Student: What surface does this nanobody cover on its target, a TlpA family protein disulfide reductase from Gammaproteobacteria?

The target sequence is MQELEWVRADDLLPLLESHRGKVVLVNFWATWCGPCIHEIPALINLREKLDPSRFALVAISLDDQADAAWLVPEFIETRFPEWHSYLNGEFEDYLLVEELDPFWPGVMPANYVIGPDGSIVRTLLGGHSEEQFEEAVLAAMPAD

The starting nanobody is EVQLVESGGGLVQAGGSLRLSCVASGITIDDYSLAWYRQPPGNERDWVATIFEDETFYADSVKGRFTVSRDNAKNTLYLQMNSLEPEDTATYYCWDGDYRIWGQGTLVTVSS

Predicted structure:
Amino acid sequence: MQELEWVRADDLLPLLESHRGKVVLVNFWATWCGPCIHEIPALINLREKLDPSRFALVAISLDDQADAAWLVPEFIETRFPEWHSYLNGEFEDYLLVEELDPFWPGVMPANYVIGPDGSIVRTLLGGHSEEQFEEAVLAAMPAD
Amino acid sequence: EVQLVESGGGLVQAGGSLRLSCVASGITIDDYSLAWYRQPPGNERDWVATIFEDETFYADSVKGRFTVSRDNAKNTLYLQMNSLEPEDTATYYCWDGDYRIWGQGTLVTVSS
Repeated sequence: MQELEWVRADDLLPLLESHRGKVVLVNFWATWCGPCIHEIPALINLREKLDPSRFALVAISLDDQADAAWLVPEFIETRFPEWHSYLNGEFEDYLLVEELDPFWPGVMPANYVIGPDGSIVRTLLGGHSEEQFEEAVLAAMPAD
Repeated sequence: EVQLVESGGGLVQAGGSLRLSCVASGITIDDYSLAWYRQPPGNERDWVATIFEDETFYADSVKGRFTVSRDNAKNTLYLQMNSLEPEDTATYYCWDGDYRIWGQGTLVTVSS
């Protein structure tokens, strides 16, 4: 079983900075969140169709720390083996999400499109289609 | 102006039923991710149910008892709540994911 990396609030912005120059889609999800799970295939398809030199997907599970280390890897291996995710290293989900979005209303899934300069250019809260994700990501890409 | 207005809350005995409505104005709700959340007294807002791309999703605590649906002709989201328990006592809110807005909430109180 693969050991997933933990992300604390202090780690989040440095993690996003490591992708500078790319559009980053930050996805907050959980194994208990039906609509989060429903959109995972769309996010996988988007990652596969876009150029990895220009786009990165950063998924972070908000599953409770008590269960996340075993629950999330097993869920991924069983349901979506090509899905890659970090784990939430904070006690509460809002502590991590609010590091990125201080006004997060507590809605899941939560998706943030980060432009190449590190700014949030689009927020997608609640379930969205592949077409909606693609439109948001492509709009954030610099012209060639 | 885009607005969501919940109604249908009230006092009900345990085991009873209520139907909540969320009427949207300024938008058409036919393709949007729509959800119900609830906030029990003194607690955080919890996810209850979502309708998205004609599929429905439910929190474990309400599965089999609650049904979310929509009527596009009336621009309305519904939550049918059956077999209500005191733990279902909360202010219920609807959420629209495309416009990122909440309704004002409707209070449901379930007495034992």

Tutor: It covers a helical stretch carrying target G34, P35 and H38, a loop around V107, and a strand and loop running from T123 to S129. Numbering is sequential along each chain, with no antibody scheme. All structures and effects on binding here are computed, not measured.

Student: The first candidate is F52N. Binder F52, in CDR2, rests against target H38, G127 and H128. Is the substitution tolerated without loss of affinity?

Tutor: No, predicted affinity falls sharply, and no reliable bound arrangement emerges. A small, polar amide probably cannot replace a ring spanning the target's helix and loop.

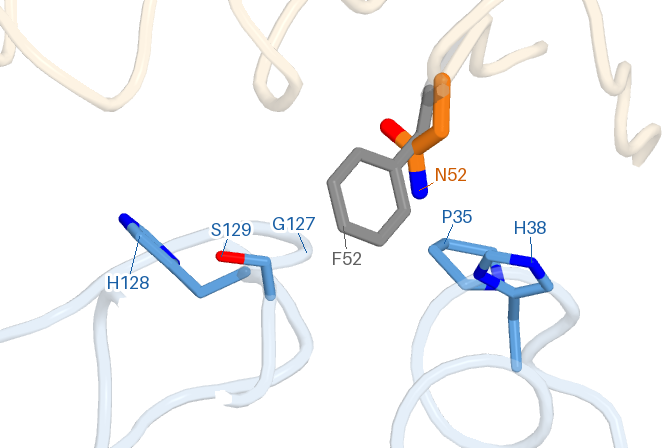
Binder F52N near target H38, G127 and H128, with the old side chain gray, the new one orange and target residues blue. Each close-up shows one of several predicted models, with close polar atoms joined by dashes; the text counts only contacts that most of the models share.

Student: How does F52T, replacing that same ring, change binding?

Tutor: It erodes predicted binding severely, leaving the placement uncertain. Threonine is short and branched, so it likely cannot reach across to both histidines.

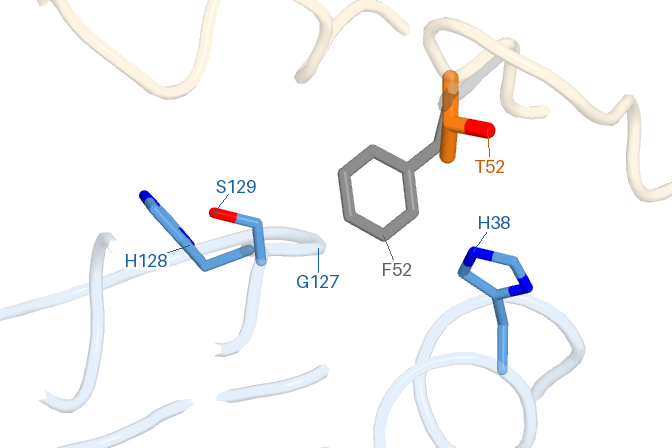
Binder F52T with target H38, G127, H128 and S129.

Student: Binder T50, also in CDR2, lies against target P35. Any binding benefit from T50I?

Tutor: None. It is a major predicted liability, with no dependable pose. Isoleucine could suit proline chemically, but it adds bulk and removes a hydroxyl, and either may matter here.

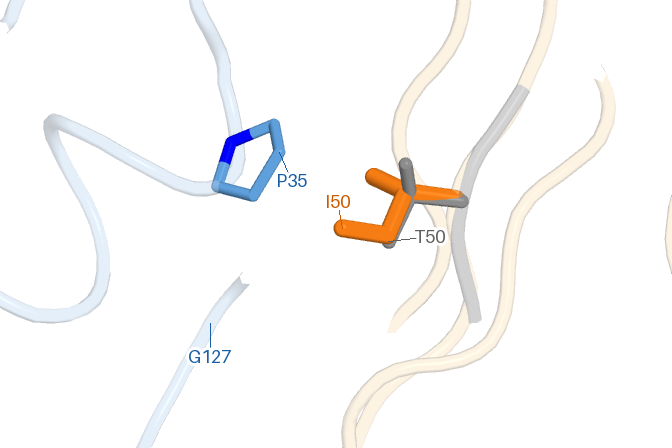
Binder T50I laid onto the earlier pose, with target P35 and G127.

Student: Next is F52N/G97Q, pairing the replacement of F52 with a change in CDR3, where G97 only grazes target L125 and H128. Does this variant hold on more tightly?

Tutor: Seemingly not; its modelled grip loosens greatly, with no clear docking. F52N does that alone, so we learn only that glutamine does not rescue it.

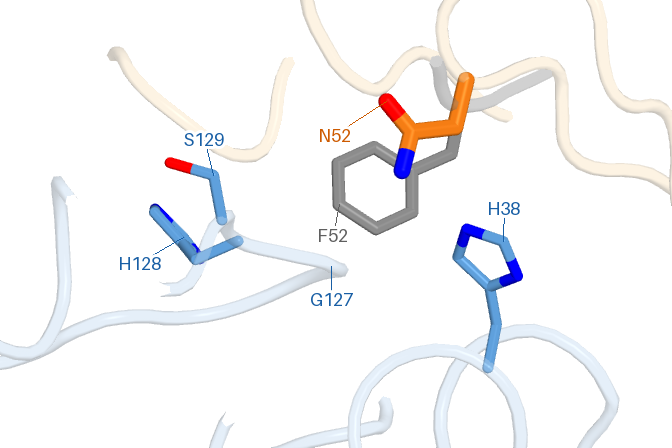
Binder F52N from the paired variant, laid onto the earlier pose, with target H38, G127 and H128.

Student: Binder F57, in CDR2, covers target G34, P35 and H38. Is F57L likely to gain or lose affinity?

Tutor: It is predicted to lose a great deal, and its position becomes uncertain. Leucine stays hydrophobic, which suggests that this part of the helix needs a broad, flat ring.

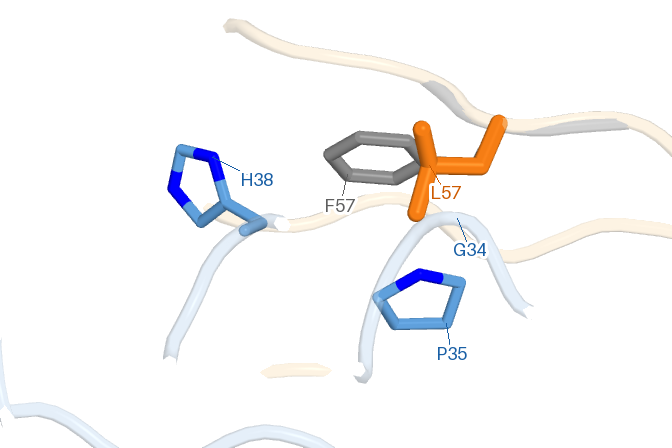
Binder F57L laid onto the earlier pose, with target G34, P35 and H38.

Student: G97S/R100Y changes two CDR3 residues. G97 brushes target L125 and H128, while R100 lies on T123 and L125. Is the pair tolerated?

Tutor: Yes, and predicted affinity even improves, making this the running best. S97 hydrogen-bonds to the target's L125 backbone and contacts G126. Y100 keeps the packing on T123 and L125 and adds hydrogen bonds to the backbone of T123, L124 and L125, though binder W95 loses contact with L125. Satisfying the strand's backbone probably helps, but this candidate cannot divide the credit between the substitutions.

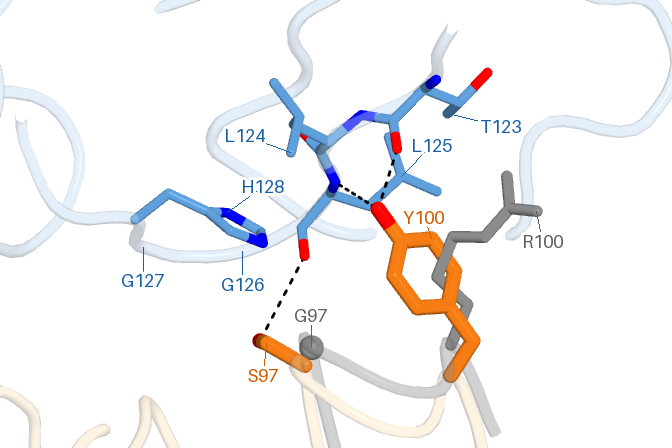
Binder G97S/R100Y with target residues T123 through H128.

Student: On that background, how does F57Y change binding? The phenylalanine sits over target G34, P35 and H38.

Tutor: It boosts predicted binding and joins the running best. Tyrosine keeps all three contacts and adds a hydrogen bond to H38. Binder F52 also picks up target P35 and E39, and W95 regains L125. The likely advantage is a polar link gained without giving up the ring.

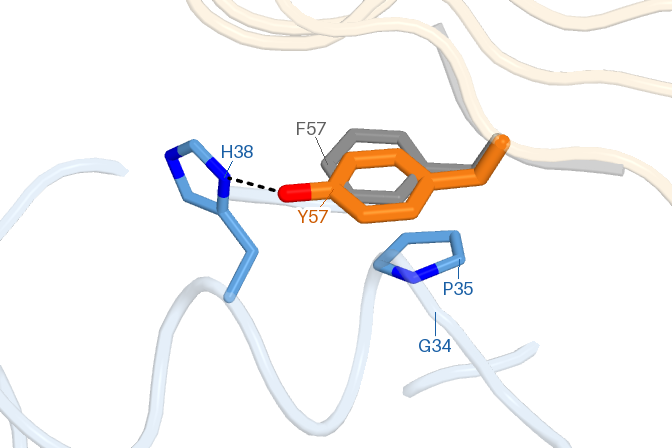
Binder F57Y with target G34, P35 and H38.

Student: Any benefit from T50L, at the threonine touching target P35?

Tutor: None. The prediction is far worse, without a trustworthy pose. Leucine and isoleucine branch differently yet fare alike, pointing to limited room or a need for threonine's hydroxyl.

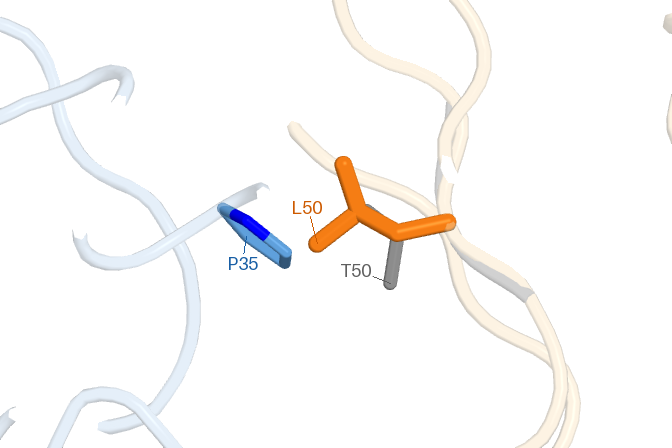
Binder T50L laid onto the earlier pose, with target P35.

Student: Binder F52 now touches target P35, H38, E39, G127 and H128. Does the F52K variant hold on more tightly?

Tutor: Seemingly not; its predicted grip is much looser, and no convincing complex forms. Lysine could in principle pair with E39, but a flexible, charged chain is probably a poor filler for the space the ring occupies.

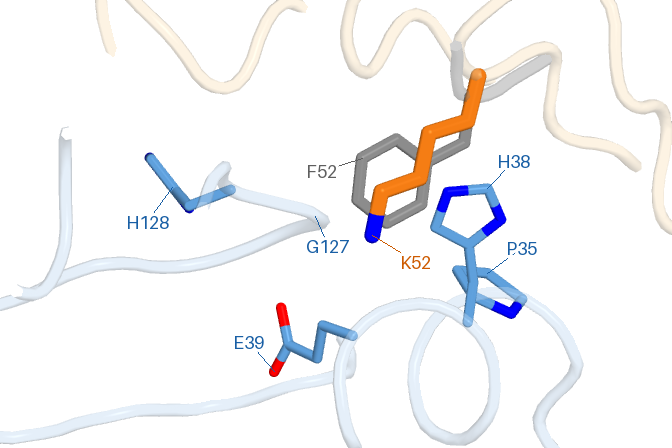
Binder F52K laid onto the earlier pose, with target P35, H38, E39, G127 and H128.

Student: Binder S33, in CDR1, touches target G127 and hydrogen-bonds to its backbone. E53, in CDR2, hydrogen-bonds to target H38. Is S33F/E53D likely to gain or lose affinity?

Tutor: It is expected to lose affinity, though less drastically. F33 contacts P35, G126 and G127 but lacks the hydrogen bond, and the shorter D53 hardly reaches H38. Binder W95 also loses target L125, while S97 loses G126 and a backbone hydrogen bond to H128. The new packing may not repay the lost polar links, but neither substitution can be blamed alone.

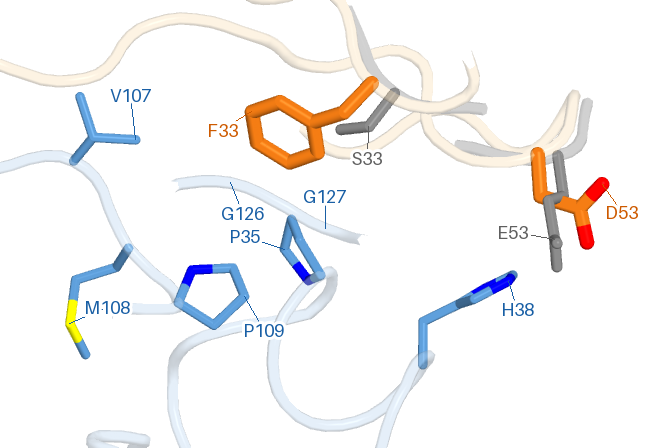
Binder S33F/E53D with target residues including P35, H38, G126 and G127.

Student: Binder S97 hydrogen-bonds to the target's L125 backbone, touches G126 and bonds to H128 through its own backbone. Is S97G tolerated?

Tutor: No, predicted affinity drops. Glycine only skims L125 and H128. This reversal isolates position 97 and shows that serine contributes in this design, probably through its hydroxyl and perhaps by steadying the loop.

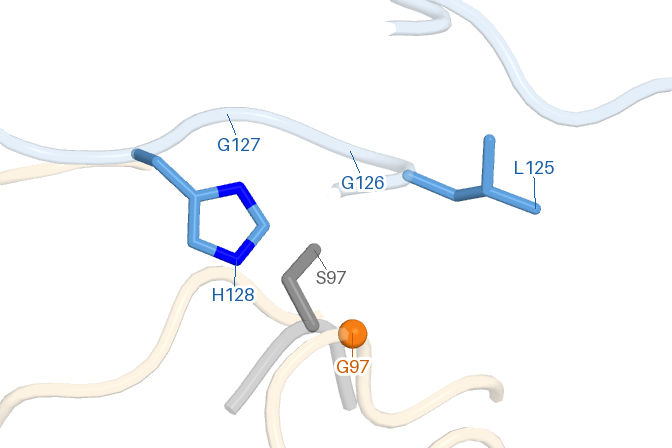
Binder S97G with target L125, G126, G127 and H128.

Student: Binder Y57 covers target G34, P35 and H38 and hydrogen-bonds to H38. What does Y57N do to binding?

Tutor: It erodes predicted binding heavily, with no settled pose. Asparagine can form hydrogen bonds, but it is short and has no ring. Together with leucine, it suggests that aromatic coverage comes first here.

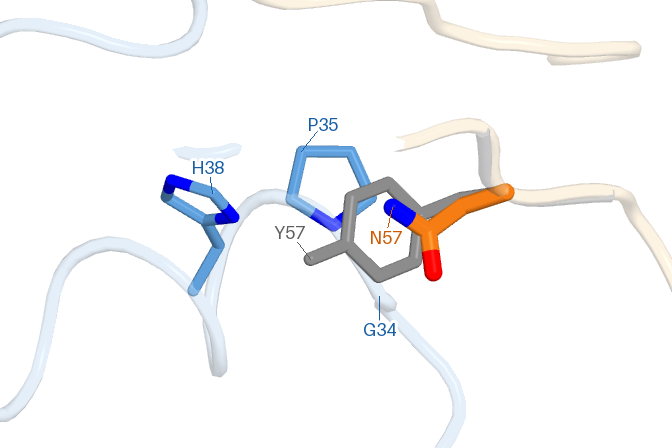
Binder Y57N laid onto the earlier pose, with target G34, P35 and H38.

Student: Any benefit from F52Y, at the ring contacting target P35, H38, E39, G127 and H128?

Tutor: None. It is a large predicted liability, and the binder finds no reliable placement. Aromatic character is evidently not enough: the added hydroxyl may clash or be buried without a partner. All the replacements here fit a site that needs phenylalanine's size and nonpolar surface.

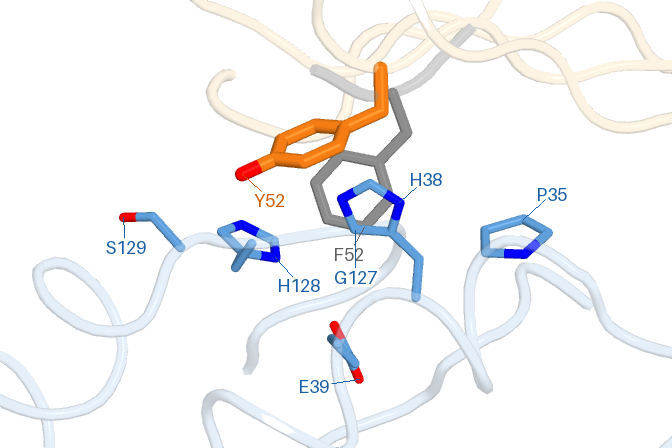
Binder F52Y laid onto the earlier pose, with target P35, H38, E39, G127 and H128.

Student: Binder E55, in CDR2, leans on target H38, while Y57 covers G34, P35 and H38 and hydrogen-bonds to the histidine. Does E55K/Y57V hold on more tightly?

Tutor: Seemingly not; the modelled grip weakens greatly and the pose is unresolved. Losing the ring could suffice, given the other results at 57. The charge reversal might also matter, but its effect cannot be separated.

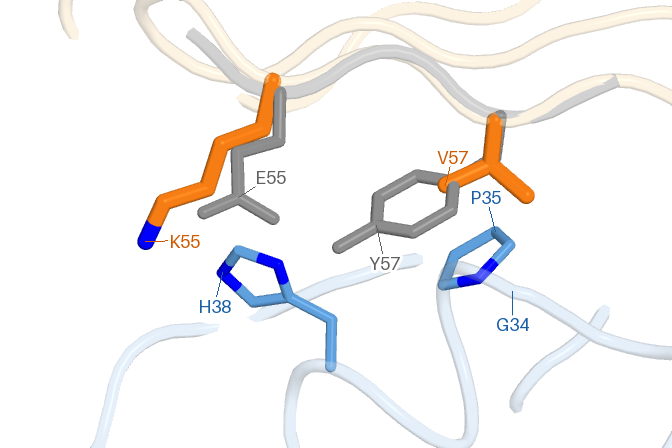
Binder E55K/Y57V laid onto the earlier pose, with target G34, P35 and H38.

Student: Binder Y100 rests on target T123 and L125. Is Y100F likely to gain or lose affinity?

Tutor: The prediction is a steep loss, with no credible pose. Only the hydroxyl is removed, so it may help anchor the ring to the strand's backbone. That is tentative, since the hydrogen bonds seen when Y100 first appears are not evident in the running best.

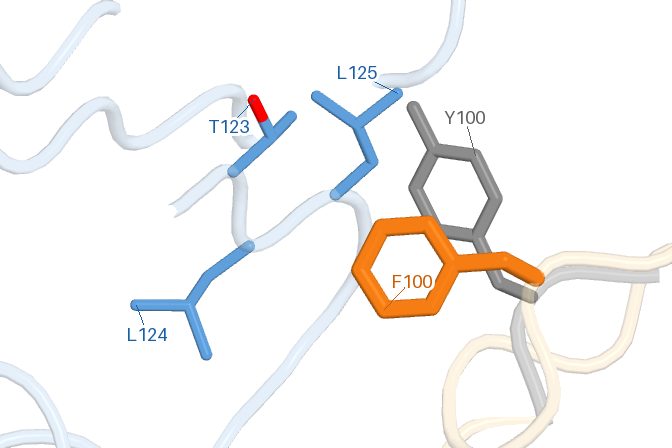
Binder Y100F with target T123, L124 and L125.

Student: Binder Y32, in CDR1, touches target S129. Is Y32D tolerated?

Tutor: Yes, and predicted affinity even improves, so it becomes the running best. D32 makes no lasting contact with the target, and binder F52 loses its contact with E39. The contacts do not explain this gain.

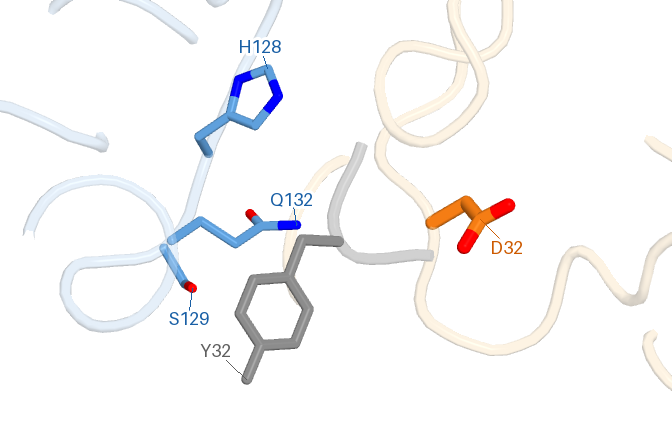
Binder Y32D with target H128, S129 and Q132.

Student: Which design comes out best overall?

Tutor: The one carrying Y32D/F57Y/G97S/R100Y. Its predicted binding is far better than that of the starting nanobody, although confidence in its interface is only moderate.

Its sequence is EVQLVESGGGLVQAGGSLRLSCVASGITIDDDSLAWYRQPPGNERDWVATIFEDETYYADSVKGRFTVSRDNAKNTLYLQMNSLEPEDTATYYCWDSDYYIWGQGTLVTVSS

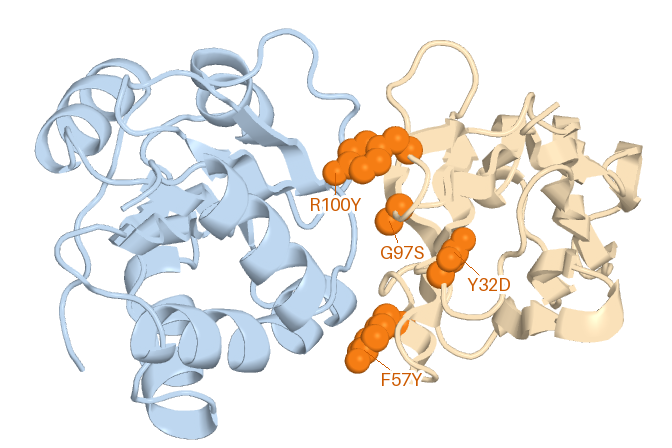
The whole final complex, with the target pale blue, the binder pale orange and side chains that differ from the start as orange spheres.

Student: So what does this target want from a binder?

Tutor: The predictions favor two rings against the target helix: phenylalanine at binder 52, bridging P35 and H38 to G127 and H128, and tyrosine at 57, covering G34 and P35 while hydrogen-bonding to H38. Beside P35, they favor the small threonine at 50.

Along the target's strand, they favor serine at 97 and tyrosine at 100, whose hydroxyls can meet the backbone. Aspartate is preferred to tyrosine at 32, for unclear reasons. S33 and E53 supply hydrogen bonds to target G127 and H38 and seem worth keeping, though they are only changed together. Binder Y37, W95 and W102 contact target V107, W47 contacts W32 and P35, and D98 bonds to Q132, but no candidate probes these.

The predictions argue against larger aliphatic residues at 50, nonaromatic ones at 57, glycine at 97, and every replacement tried at 52. Even one hydroxyl matters: it is favored at 57 and 100, but strongly disfavored at 52.